Scientist: The target is a glycosyl transferase from Gallibacterium, possibly just one domain of it.

Target sequence: MVSDVARLHALYYEGGIYLDTDMELIKPLEPLLNYQCFGCVEAKRLISIGLAGAKPCHPWIGKVLSWYKVTPFRDGYRTIANTRICSRMTELHYKVKLNGQSFELNDGMYFFPYDYFLPRRGDKGKFIITDNTIAIHHGTRLW

Starting minibinder: MLNDPRVKDSVLIEVSGRVYFFRVFKDGSVEVIELSDEDIASFSKRMRRSIALALESGKKLRRRQ

Colleague: All the structures and binding outcomes we discuss come from computation, not measurement.

Scientist: What do R46E and L53Y do, in the binder's second helix?

Colleague: They bring no predicted change. Neither this mutant nor the starting design settles reliably on the target, so there are no contacts to interpret.

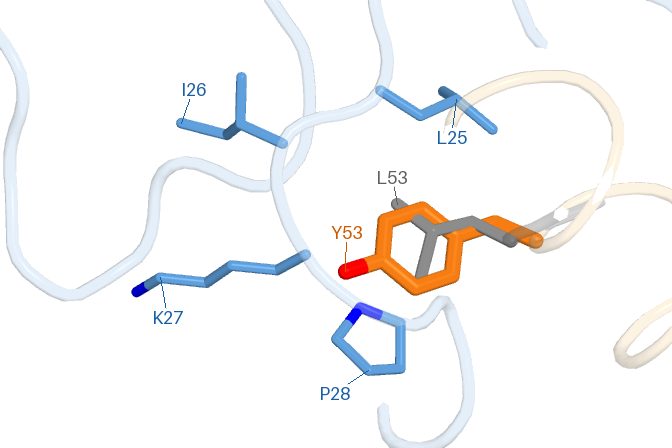
L53Y near target Leu25, Ile26, Lys27 and Pro28, with the old side chain gray, the new one orange and target residues blue. In every panel, a dashed line is a polar contact in that particular model; a bond that most other predictions lack is treated as absent in the text.

Scientist: And G58R in that helix, with R64M in the tail?

Colleague: The prediction is level again, and the binder's placement remains uncertain. We keep the starting design.

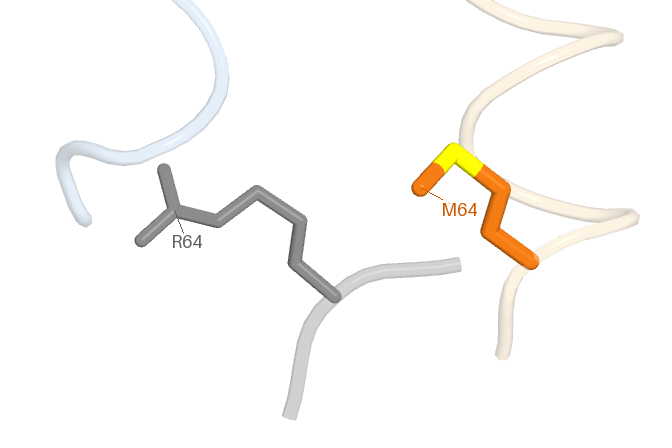
R64M, with the old binder overlaid on the new pose and no target residue near enough to draw.

Scientist: How about V11A and V24N, in the first and second strands?

Colleague: They are expected to help, making this the best design so far. The binder now has a definite position: its Ala11 rests against target Arg7 and Tyr18, and its Asn24 hydrogen-bonds to target Ser3. A smaller side chain may let the strand approach, though either substitution could be responsible.

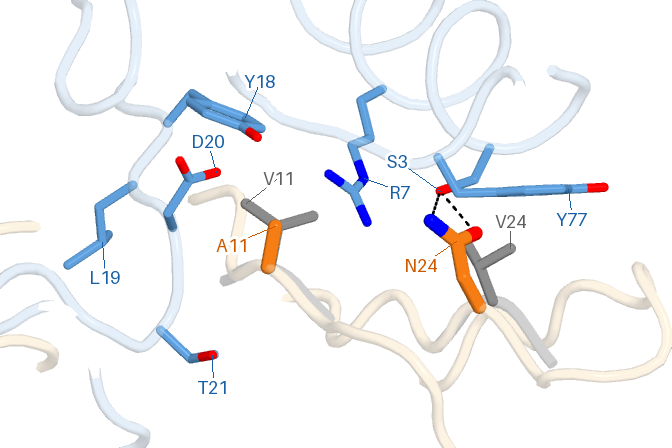
V11A and V24N among target Ser3, Arg7, Tyr18 and Asp20.

Scientist: What happens with S10Y in the first strand and R49L in the second helix?

Colleague: That is a predicted loss. Binder Ser10 hydrogen-bonds to target Thr21 through both backbone and side chain. Tyrosine lies against Thr21 and Arg141 but keeps only part of that bonding, and binder Asp9 loses its salt bridge to target Arg7. Position 49 only grazes the target either way, so I suspect the tyrosine.

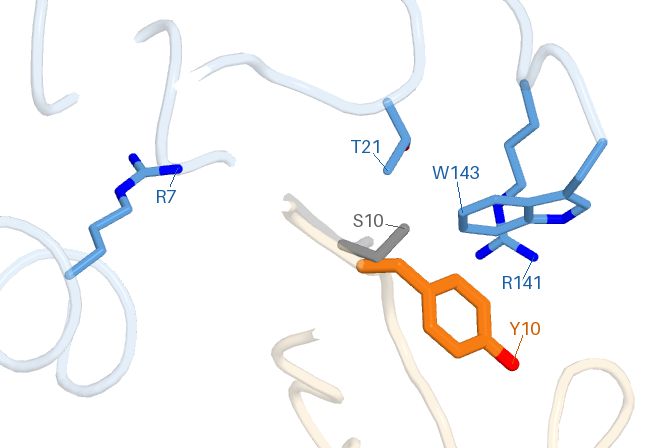
S10Y with target Arg7, Thr21, Arg141 and Trp143.

Scientist: And E14V alone, farther along the first strand?

Colleague: It is predicted to bind much more tightly, and we carry it forward. Both residues make backbone hydrogen bonds with target Ile17, but now binder Val15 meets target Gly15 and Gly16, and binder Phe22 shifts from target Ala6 to Ala10. Valine favors strand geometry and has no charge to bury, which may steady the pairing.

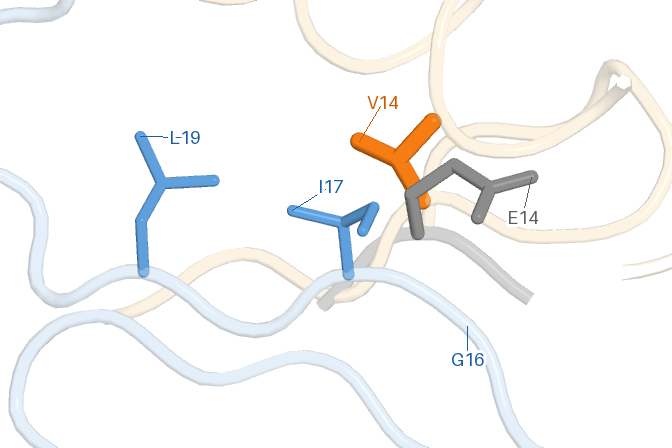
E14V beside target Gly16, Ile17 and Leu19.

Scientist: What about S50T and A54V in the second helix?

Colleague: They are predicted to be tolerated, without a gain, so we leave them out. Threonine keeps serine's hydrogen bond to the backbone of target Leu25, and valine touches target Ile17 as alanine does.

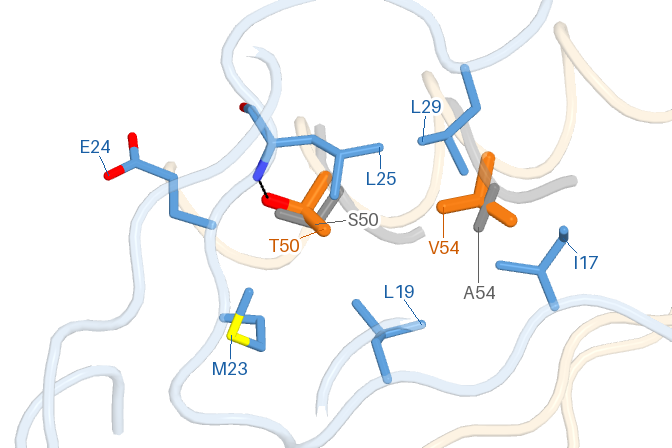
S50T and A54V near target Ile17, Leu19 and Leu25.

Scientist: Suppose L53Y returns, with K8T in the first strand?

Colleague: The prediction hardly moves, and neither is kept. Tyrosine covers the same target stretch as leucine, Leu25 through Pro28, while binder position 8 stays at the fringe.

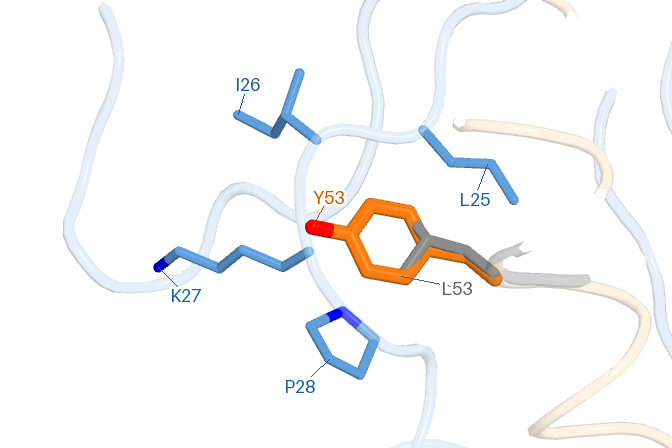
L53Y against target Leu25, Ile26, Lys27 and Pro28.

Scientist: And A11V, with E56Q in the second helix?

Colleague: That mutant is far inferior by the score. Valine adds target Asp20 to alanine's contacts, but binder Ile13 loses target Ala10. Gln56 removes a likely repulsion from target Glu30, which ought to be favorable, so crowding at position 11 seems the likelier cause.

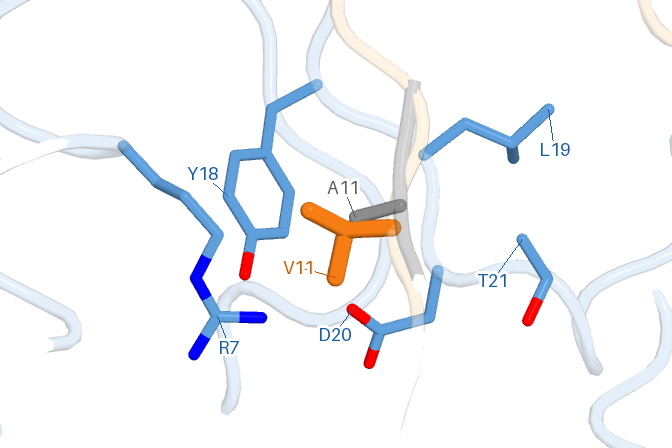
A11V beside target Arg7, Tyr18 and Asp20.

Scientist: How do R46M in the second helix and Q65D at the C-terminus fare?

Colleague: They are predicted to be neutral and aren't adopted. Methionine gives up arginine's salt bridge to target Glu24, while still touching it and reaching Leu142. Binder Asp65 gains a salt bridge to target Lys55, so the changes may cancel.

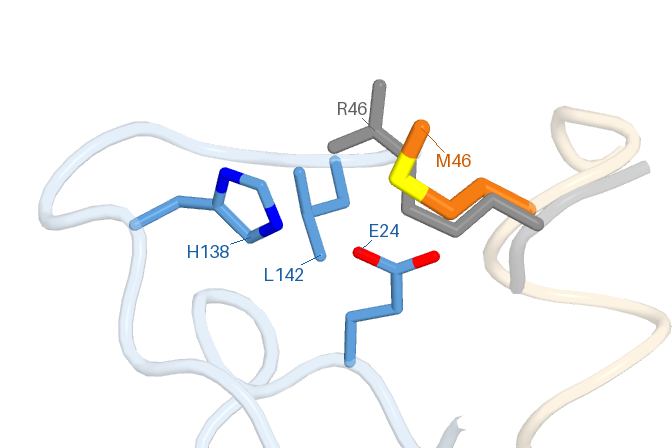
R46M with target Glu24, His138 and Leu142.

Scientist: What about A11Q with G58R?

Colleague: They are expected to hurt badly. Binder Gln11 hydrogen-bonds to target Arg7 and reaches Asp20, but binder Asp9 loses its salt bridge to Arg7. Binder Arg58 presses on target Gly16 and Ile17, where glycine hardly made contact. Added bulk at either position could disturb the fit.

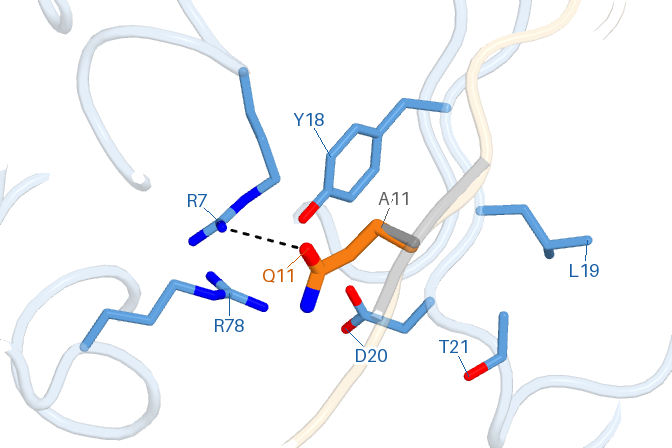
A11Q among target Arg7, Tyr18 and Asp20.

Scientist: And V15I in the first strand, with M47I in the second helix?

Colleague: That is a large predicted loss. Binder Ile15 keeps target Glu14 but loses valine's contact with Gly15 and Gly16, while position 47 moves from target Thr21 to Leu142 and Trp143. Binder Leu12 and Ile13 also lose packing, suggesting that the strand sits less snugly, though I can't separate the substitutions.

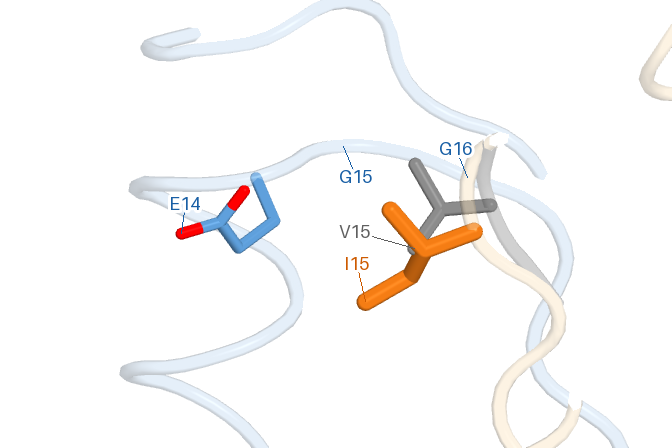
V15I near target Glu14, Gly15 and Gly16.

Scientist: What do S57G and L61F do, late in the second helix?

Colleague: They are predicted to be advantageous, and both stay. Glycine forfeits serine's hydrogen bond to the backbone of target Leu29. But where leucine touched only target Leu33, phenylalanine also reaches Ile17, Gly53, Ala54 and Lys55, and its backbone hydrogen-bonds to Lys55. The ring plausibly fills this largely nonpolar patch, perhaps using room left by glycine.

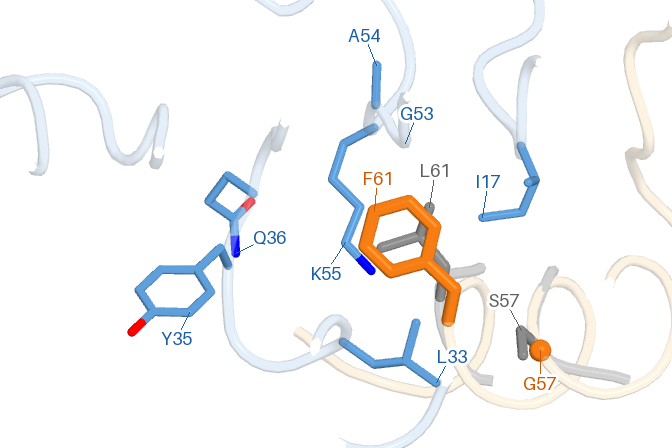
L61F and S57G with target Ile17, Leu33, Gly53, Ala54 and Lys55.

Scientist: Next, A11M with A54P?

Colleague: The pair is predicted to be severely damaging, and the binder no longer has a reliable placement. Methionine may not fit where alanine meets target Arg7 and Tyr18, and proline tends to break helices. Either could suffice.

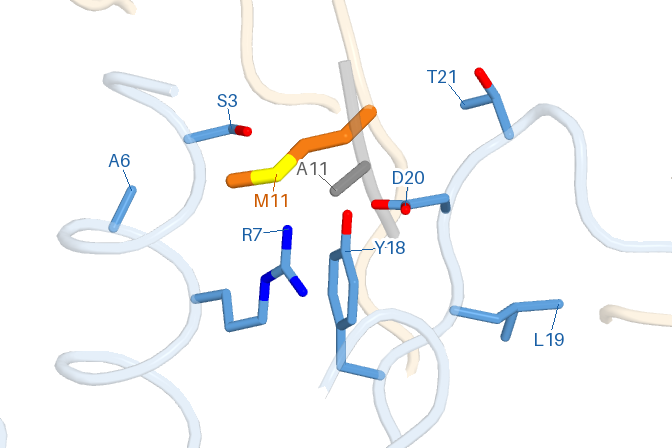
A11M near target Arg7, Tyr18 and Asp20.

Scientist: And I13A alone, in the first strand?

Colleague: It is predicted to bind far more weakly. Isoleucine nestles against target Ala10, Leu11 and Tyr18, whereas alanine only brushes Ile17 and Tyr18. Binder Val15 and Phe22 lose contacts too, so that hydrophobic side chain probably anchors its neighbors.

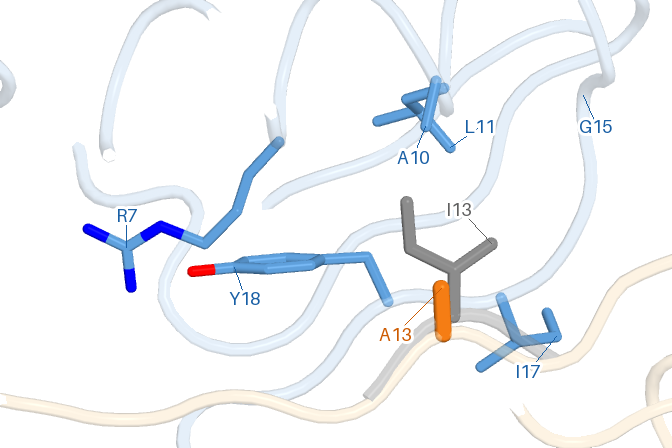
I13A among target Ala10, Leu11, Ile17 and Tyr18.

Scientist: What about F25Y in the second strand?

Colleague: No change is expected, and phenylalanine stays. Neither ring makes lasting contact with the target.

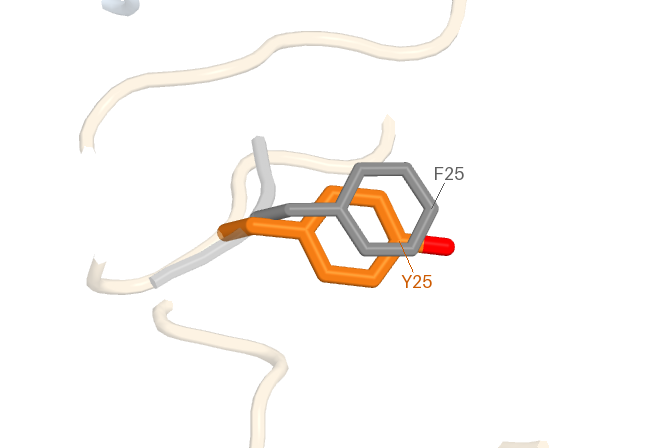
F25Y, with no target residue near enough to draw.

Scientist: And S50N with A54L?

Colleague: That is a predicted gain, and we keep both. Asparagine retains the hydrogen bond to target Leu25's backbone, extends the bonding to Met23's backbone and touches Leu19. Leucine settles against target Ile17, Leu19 and Leu25, where alanine made only glancing contact. Since threonine and valine brought no gain in an earlier background, longer reach may matter at one or both positions.

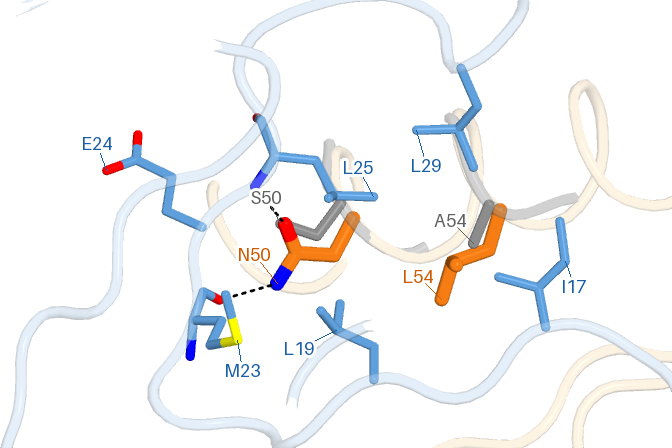
S50N and A54L with target Ile17, Leu19, Met23 and Leu25.

Scientist: Which design is best overall?

Colleague: That last mutant, combining V11A, E14V, V24N, S50N, A54L, S57G and L61F. It is far superior to the start by the score, with a confidently modelled interface.

Final sequence: MLNDPRVKDSALIVVSGRVYFFRNFKDGSVEVIELSDEDIASFSKRMRRNIALLLEGGKKFRRRQ

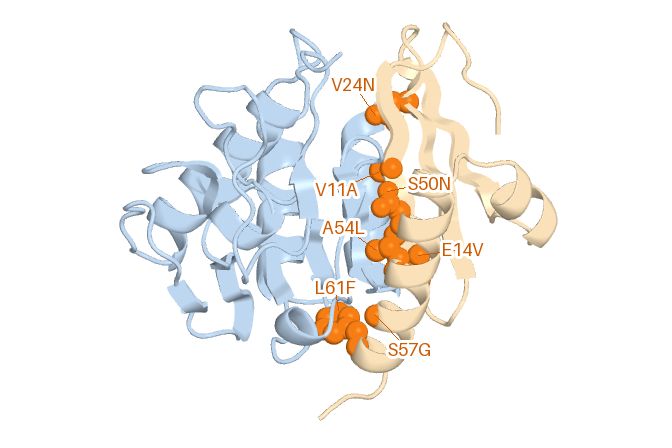
The final complex, with the target pale blue, the binder pale orange and side chains that differ from the start as orange spheres.

Scientist: So what does this target want from a binder?

Colleague: The predictions favor a strand whose backbone pairs with target Ile17, Leu19 and Thr21 through binder positions 14, 12 and 10. Along it, they favor Asp9 for target Arg7, a small hydrogen-bonding Ser10, a tiny Ala11, a substantial hydrophobic Ile13, and valines at 14 and 15. Beside it, they favor a helix offering Asn50 to the target's backbone, Leu54 to the patch around Leu19, and an aromatic Phe61 near Ile17 and Leu33.

They argue against trimming Ile13 or restoring glutamate at 14. Larger residues at 10, 11 or 15, isoleucine at 47 and proline at 54 also look risky, though each appears only alongside another substitution.